The surface covered by this nanobody was a short helix and neighbouring loops on a YolD-like family protein from Bacillota. It mixed polar and acidic side chains with aromatic and aliphatic ones.

The target sequence was: MKEEDRGMKKWAPYKSLIEQGAALNKLRYQKNKIEKPKISNERAEEINSILSFYDNETLAIKYFKDGYLYWIEGKLDKIDPLFKCLEINKHTIAFKDIIEVIKK

The starting nanobody was: QVKLEESGGGSVQTGGSLRLTCAASGRTFEINTMGWFRQAPGKEREFVSGIIRSSGATGYADSVKGRFTISRDNAKNTVDLQMNSLKPEDTAIYYCAAILEPGAKMIPENVDYWGQGTQVTVSS

Folding the sequences together gives this model.
């Protein structure tokens, strides 16, 4: 029993090395997170105008998600002012998480 | 709460011009977007033009771009639509519209307040 427990501990160092690799990747992911950027009133007004007058053009949208910035490109499938979100290429993005919108 | 009153409609010949005015009263500070829709006989109400109260940013339907110009006067709480190079296809009842919600697309379903409408008739 003790040696089976020690054998499990030998496997535990091997499993621990695998878990350490995953833990290091998770720590790098967490370390590299940024705070959500503030946008200027001018930028917010520009986003408001593009959504208000949206006419099926292709957009590039920069958005914040869980500490990272992403770009997504496409036409809007839905703009929902009640829930304050939009849908683009099967992604739902809250208005509050939009950092920049560019007309293509 | 918000009242919209249109003026300036009438009849003109093809190629003519008209200027519509919409005066907003009441709690006008709540308005995000003002603009114009139109409805021709037998058709659905369609977007013509809009302007965002705070920034002055404008939008136009493709069918009126280059011919119609929307402007605002925040001191008077008015919005004007200058309609040039009018065509018979522009004949409709024109409705002033106000939308309170930022980011709401200018479609009839999102309009919070409507004016009574003013007739524009363009004869050939």
């Amino acid at each position: 029993m003790k040696e089976e427990d020690r054998g499990m501990k030998k496997w535990a160092p091997y499993k621990s090395l695998i878990e350490q690799g995953a833990a290091l990747n998770k720590l790098r992911y967490q370390k590299n997170k940024i705070e959500k950027p503030k946008i200027s009133n001018e930028r917010a007004e520009e986003i408001n105008s593009i959504l208000s007058f949206y006419d099926n053009e292709t957009l590039a949208i920069k958005y914040f998600k869980d500490g990272y910035l992403y770009w997504i490109e496409g036409k809007l499938d839905k703009i929902d002012p009640l829930f304050k979100c939009l849908e683009i290429n099967k992604h739902t993005i809250a208005f509050k998480d939009i950092i920049e919108v560019i007309k293509k | 709460q918000v009242k919209l009153e249109e003026s300036g409609g009438g009849s003109v010949q093809t190629g003519g011009s008209l200027r519509l005015t919409c005066a907003a009263s009441g709690r006008t500070f709540e308005i995000n977007t003002m603009g114009w829709f139109r409805q021709a006989p037998g058709k659905e109400r369609e977007f013509v033009s809009g302007i965002i109260r705070s920034s002055g940013a404008t939008g136009y339907a493709d069918s009126v771009k280059g011919r119609f110009t929307i402007s605002r006067d925040n001191a008077k709480n008015t919005v004007d639509l200058q309609m040039n190079s009018l065509k018979p296809e522009d004949t409709a009842i024109y409705y002033c519209a106000a939308i309170l919600e930022p980011g709401a697309k200018m479609i009839p379903e999102n309009v919070d307040y409507w004016g009574q409408g003013t007739q524009v008739t363009v004869s050939s």

Every structure and binding effect described here was predicted by computation, and none was measured. Residues are numbered sequentially along each chain, without an antibody numbering scheme. Each step edited the best binder so far, called the reference, and was compared with it.

At the start, the binder's T33, F47, I52 and M106 gathered around target F53. Its CDR2 loop met target E45, while CDR3 made hydrogen bonds to target N48, S52 and Y54.

In step 1, the binder carrying S55R, G59W and K105L showed a large predicted loss of affinity. In the reference, S55 rested against target E45, G59 grazed target F53, and K105 lay against target Y54 and hydrogen-bonded to its backbone. Leucine cannot make that side-chain bond, and tryptophan may have crowded F53, but the variant could not be placed reliably on the target.

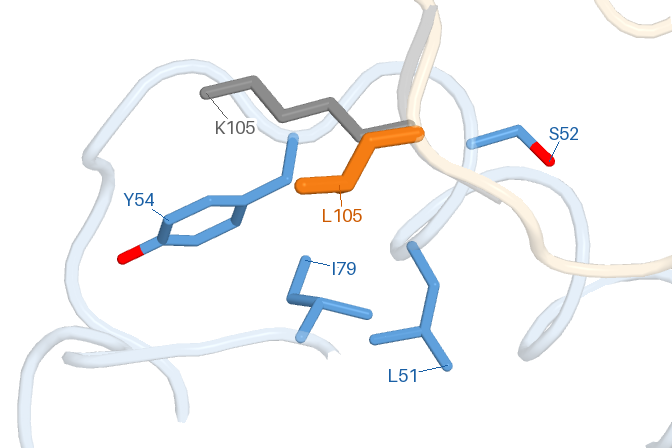
K105L, laid onto the earlier pose near target L51, S52, Y54 and I79, with the old side chain gray, the new one orange and target residues blue. Dashes in these pictures mark polar contacts in a single prediction; the text goes by what most predictions agree on, which may be fewer bonds.

Step 2 paired G50S with N110R, which was likely very detrimental to binding. G50 in CDR2 had only brushed target F53, as N110 in CDR3 had target P81. No trustworthy pose emerged, and such light contacts did not explain the result.

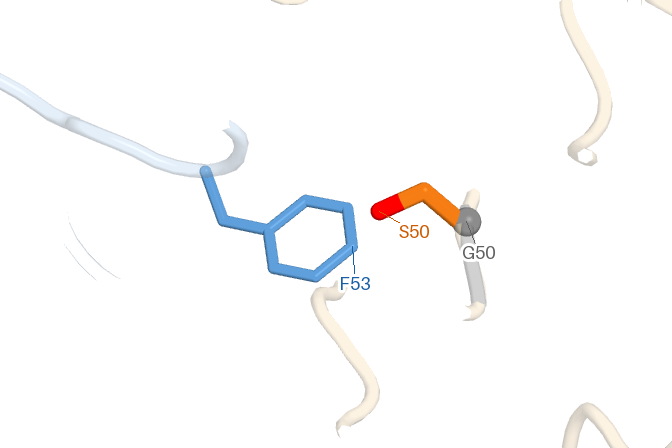
G50S, laid onto the earlier pose beside target F53.

With N32P and E101N, the binder of step 3 was expected to bind far less avidly. N32 in CDR1 had hydrogen-bonded to target N48, while E101 in CDR3 was just within reach of target K84. Proline lacks that amide and restricts the backbone, a possible cost, although the new pose was uncertain.

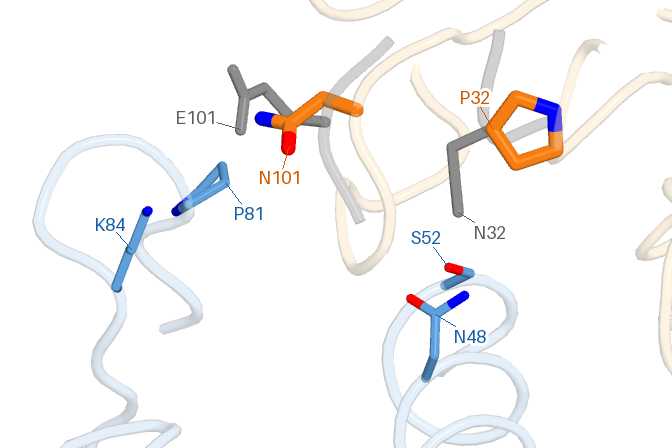
N32P and E101N with target N48, S52, P81 and K84.

Introducing I51V and S54G in step 4 gave looser predicted binding. Of these CDR2 residues, I51 had scarcely met target F53, whereas S54 had hydrogen-bonded to target E45. A hydroxyl suits a carboxylate and glycine has none to offer, but without a dependable pose this remained an inference.

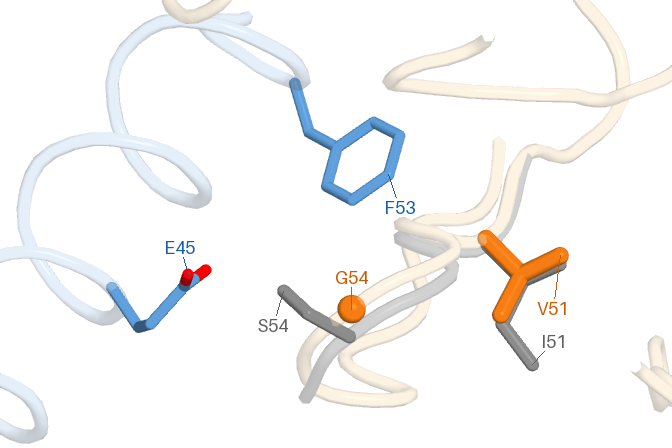
I51V and S54G with target E45 and F53.

In step 5, I52N, G103Y and K105Y undermined the modelled interaction. I52 had packed against target N48, S49 and F53, the backbone of G103 had bonded to N48, and K105 had engaged target Y54. The pose became unclear, perhaps because polar asparagine was a poor substitute beside the F53 ring.

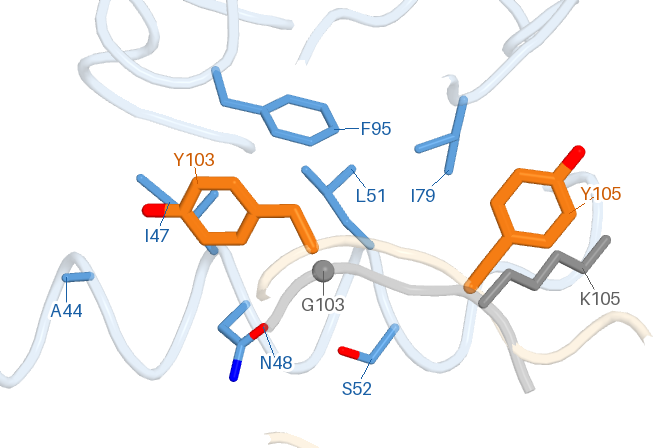
G103Y and K105Y with target A44, I47, N48, L51, S52, I79 and F95.

The CDR3 edits of step 6, P102F and G103L, greatly helped predicted binding. Proline had only skimmed target N48 and F95, but F102 packed against target A44 and N48. L103 kept the backbone bond to N48 and added packing on target I47, N48, L51 and F95, while binder K105 reached target I79. Covering this largely hydrophobic patch plausibly drove the gain, and the variant became the reference.

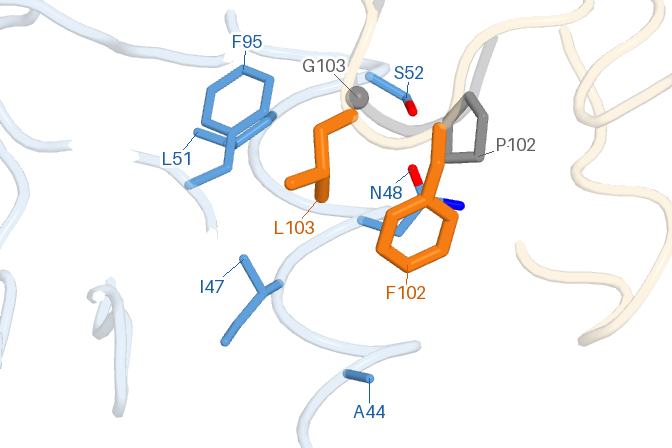
P102F and G103L with target A44, I47, N48, L51, S52 and F95.

In step 7, the binder carrying L103G and D112N showed a further gain in computed affinity. The restored glycine gave up the leucine's packing but kept the backbone bond. F102 now also lay on target I47 and F95, suggesting that one large side chain could serve this patch. Position 112 had no lasting target contact before or after, though its lost negative charge may have mattered.

Both edits were carried forward. In this new reference, binder E101 packed on target P81 and formed a salt bridge with target K84, while K105 only grazed the target.

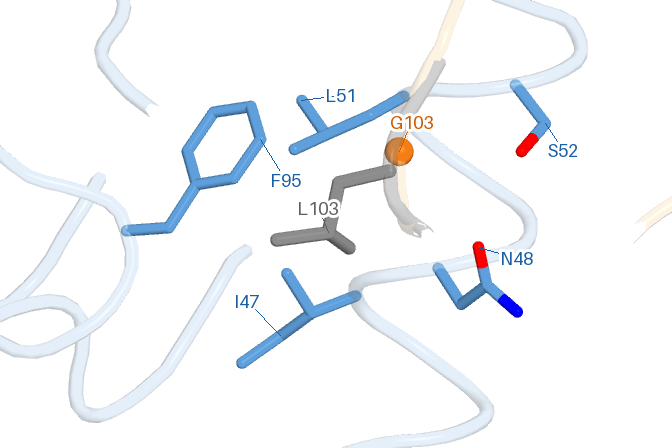
L103G with target I47, N48, L51, S52 and F95.

Step 8 combined S54A, G59M and E101M, which were likely highly detrimental. A54 still touched target E45 but lost the hydrogen bond. M59 pressed on target F53, which binder T33 no longer did, and M101 lay on target P81 and L82 without the salt bridge. The added packing apparently did not repay what was lost.

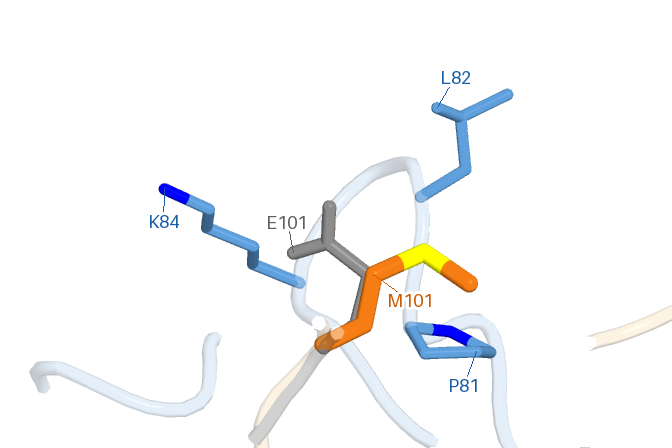
E101M with target P81, L82 and K84.

The binder of step 9, with N32Y, E101V and F102Y, was predicted to bind much less avidly. Y32 lost the hydrogen bond to target N48, and V101 kept target P81 but lost the salt bridge. Y102 bonded to the backbone of target A44 yet no longer packed on target I47, and binder I52 lost its packing on N48. The extra hydroxyl may have shifted the ring, though its effect was not isolated.

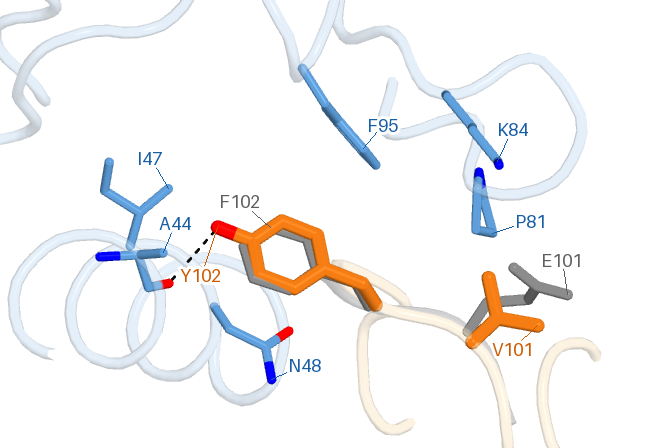
F102Y and E101V with target A44, I47, N48, P81, K84 and F95.

Introducing I52R, F102Y and K105H in step 10 led to much looser computed binding and no reliable pose. K105 had been contributing little contact, but the other edits put polar groups where I52 met target F53 and where F102 met target I47 and F95. Either could have spoiled nonpolar packing.

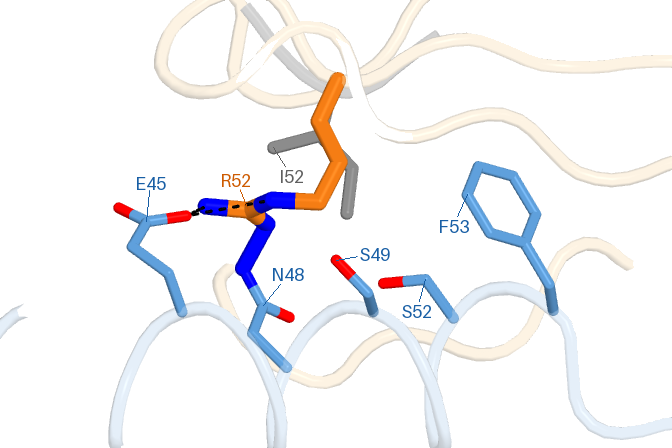
I52R with target E45, N48, S49, S52 and F53.

In step 11, T33Q, I52F and G103V severely undermined the predicted interaction. T33 and I52 had both leaned on target F53, and G103 had bonded to target N48. The complex could not be modelled with confidence. All three replacements were larger, so crowding was a plausible cause.

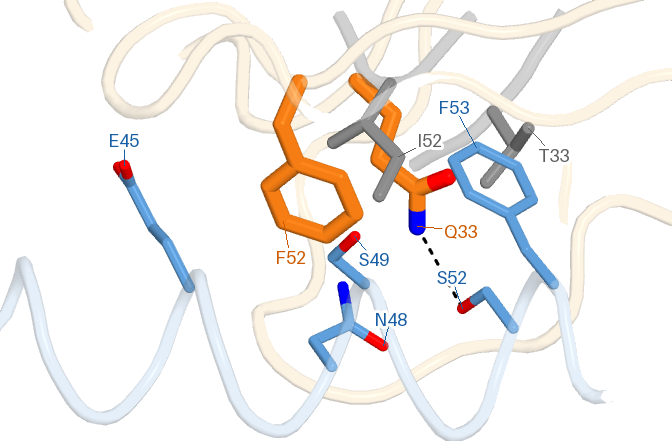
I52F and T33Q with target E45, N48, S49, S52 and F53.

The edits of step 12, T33N, G50Q and G103L, badly hurt modelled binding and left the pose unresolved. Leucine at 103 had been accommodated against the target in step 6, so suspicion fell more on the polar amides replacing T33 and G50 beside target F53.

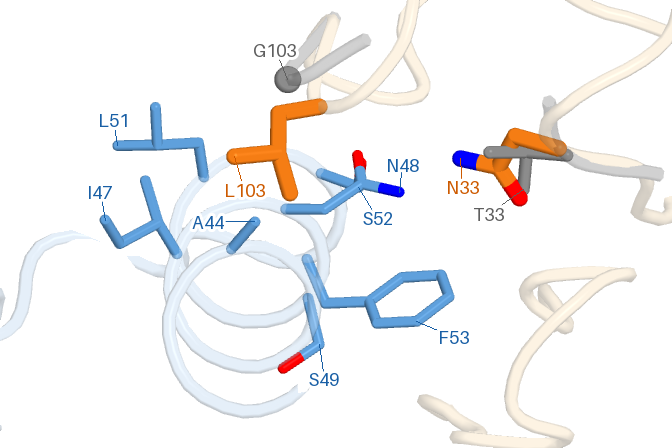
G103L and T33N, laid onto the earlier pose near target I47, N48, L51 and F53.

In step 13, the binder carrying T33D and S54M showed a steep fall in predicted affinity. Aspartate brought a charge to a position that had packed on target F53, and methionine removed the hydroxyl that had bonded to target E45. Both were plausible costs, but no credible pose was available to check them.

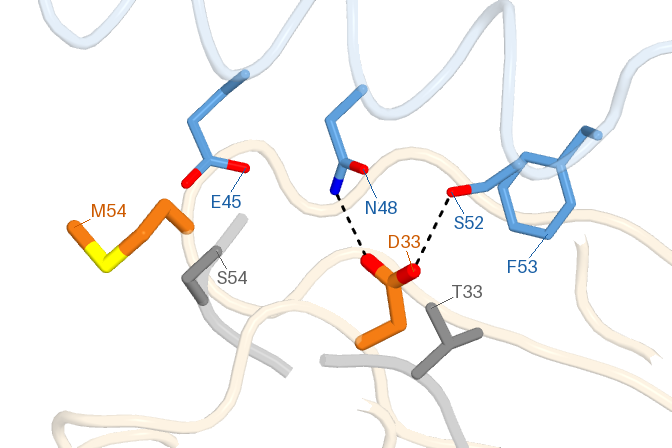
T33D and S54M with target E45, N48, S52 and F53.

Step 14 made I51M and I52G, likely a major detriment to binding. Position 51 remained marginal, while G52 lost the isoleucine's packing on target N48, S49 and F53. Binder T33 and A104 found hydrogen bonds to target N48 and S52 respectively, and binder R53 replaced S55 against target E45. This rearrangement apparently could not make up for the missing side chain.

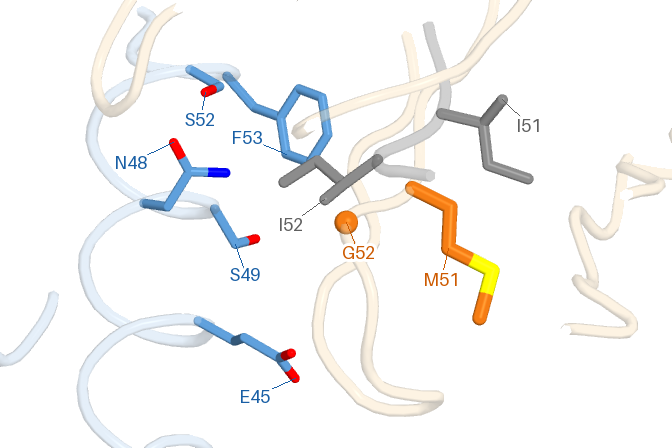
I52G and I51M with target E45, N48, S49, S52 and F53.

With G50K and A57K, the binder of step 15 was expected to bind far less avidly. Both small CDR2 residues had sat at the edge of target F53, with A57 also near target S49. The pose was uncertain, but long, charged lysines may have fitted poorly there despite the acidic target residues nearby.

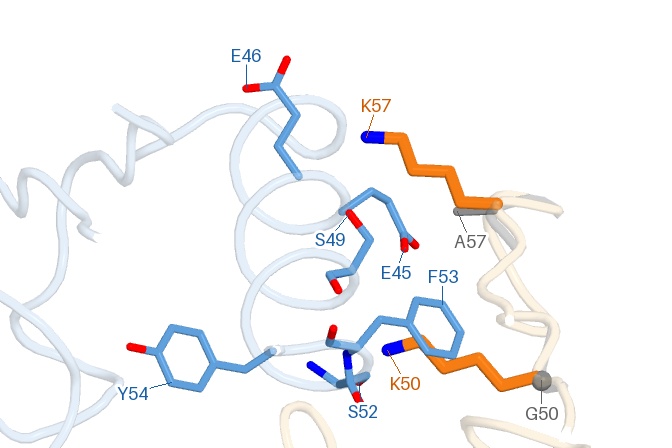
A57K and G50K, laid onto the earlier pose near target E45, E46, S49 and F53.

Introducing F102L and K105V in step 16 gave much looser predicted binding, with no convincing pose. F102 had spanned target A44, I47, N48 and F95, whereas K105 had only skirted target Y54 and I79. Leucine is hydrophobic too, but may have lacked the ring's reach and flat face.

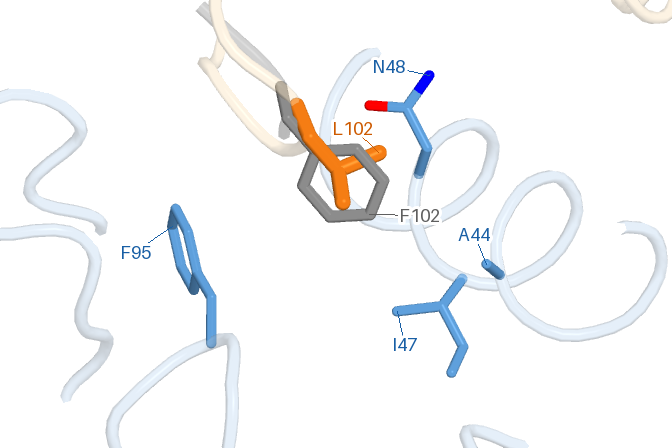
F102L with target A44, I47, N48 and F95.

In step 17, I52E, S55A and K105I strongly undermined the computed interaction. S55 had rested on target E45, and K105 had made only glancing contacts. No firm pose resulted, but the clearest chemical mismatch was a carboxylate replacing I52 against target F53.

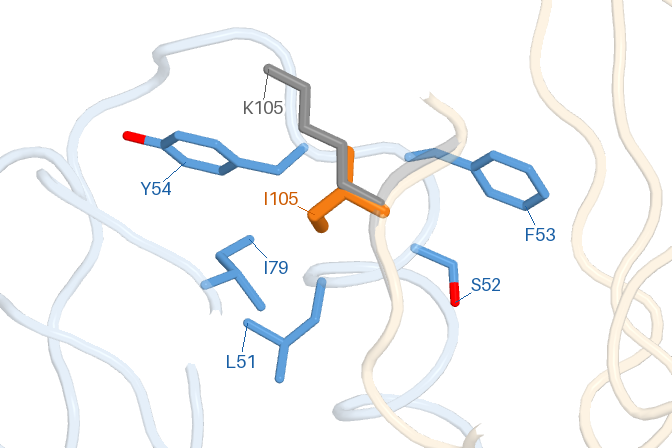
K105I, laid onto the earlier pose near target L51, S52, F53, Y54 and I79.

The edits of step 18, I52E and S54D, sharply hurt predicted binding, again without a reliable pose. Besides replacing the isoleucine on target F53, they turned the hydrogen-bond partner of target E45 into an acid, which would be expected to repel it.

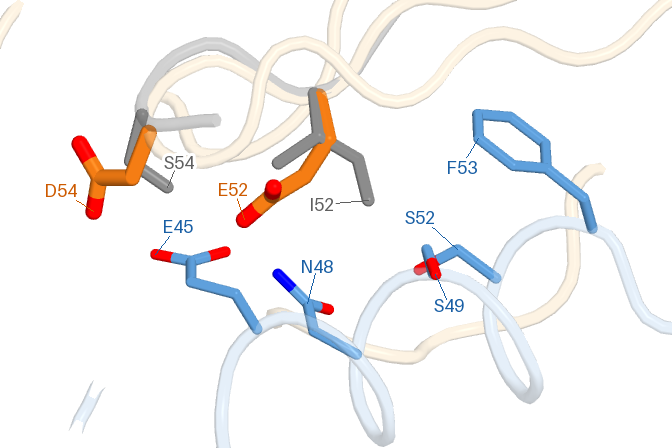
I52E and S54D, laid onto the earlier pose near target E45, N48, S49 and F53.

In step 19, the binder carrying N32R, E101L and K105R showed a gain in predicted affinity and became the reference. Where lysine had made only light contact, R105 hydrogen-bonded to the backbone of target Y54 and packed on target Y54 and I79. L101 stayed on target P81 without the salt bridge, R32 had no stable target contact, and binder T33 no longer packed on target F53.

Arginine's long reach and hydrogen-bond donors plausibly explained the gain, though the edits were not separated. The bonds from positions 32 and 101 proved dispensable here, so their loss alone was a doubtful explanation for steps 3, 8 and 9.

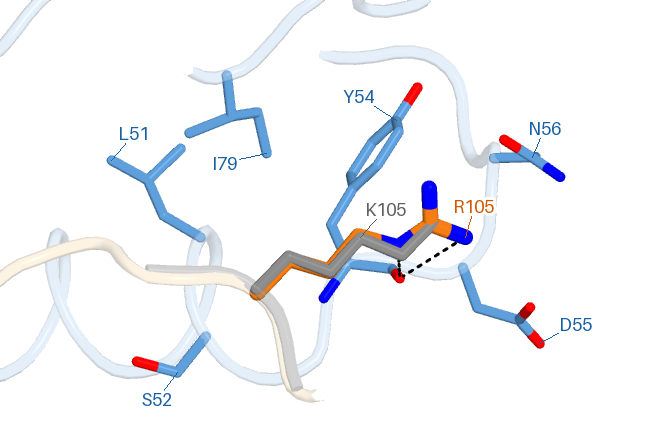
K105R with target L51, S52, Y54, D55, N56 and I79.

That variant was the best overall. It differed from the start by N32R, E101L, P102F, K105R and D112N, had a confidently modelled interface, and was predicted to bind far better.

Its sequence was: QVKLEESGGGSVQTGGSLRLTCAASGRTFEIRTMGWFRQAPGKEREFVSGIIRSSGATGYADSVKGRFTISRDNAKNTVDLQMNSLKPEDTAIYYCAAILLFGARMIPENVNYWGQGTQVTVSS

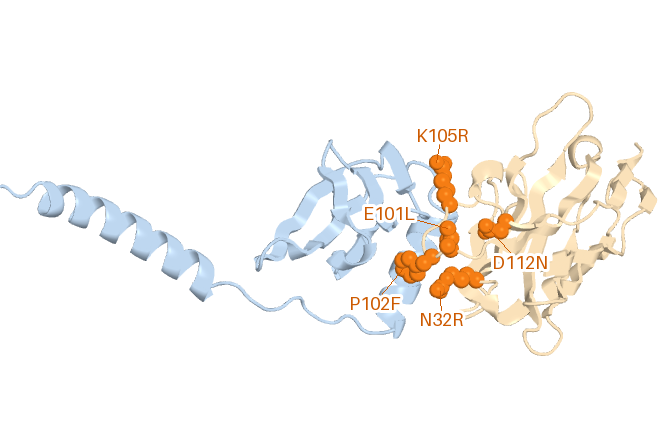
The final complex, with the target pale blue, the binder pale orange and side chains that differ from the start as orange spheres.

For this target, the predictions favored enclosing F53 with the binder's F47, I52 and M106, and covering the target's A44, I47, N48 and F95 with phenylalanine at 102. They favored glycine at 103, with the backbones of binder 103 and 106 bonding to target N48 and S52. Around this core, the preferred design had serines at 54 and 55 facing target E45, leucine at 101 and alanine at 104 on target P81, and arginine at 105 along target Y54 and I79.

The predictions disfavored every variant that replaced I52 or S54, exchanged F102 for tyrosine or leucine, or put larger or charged side chains at binder positions 33, 50, 57 or 59 around target F53. Since edits always came in groups, these were patterns rather than verdicts on single residues.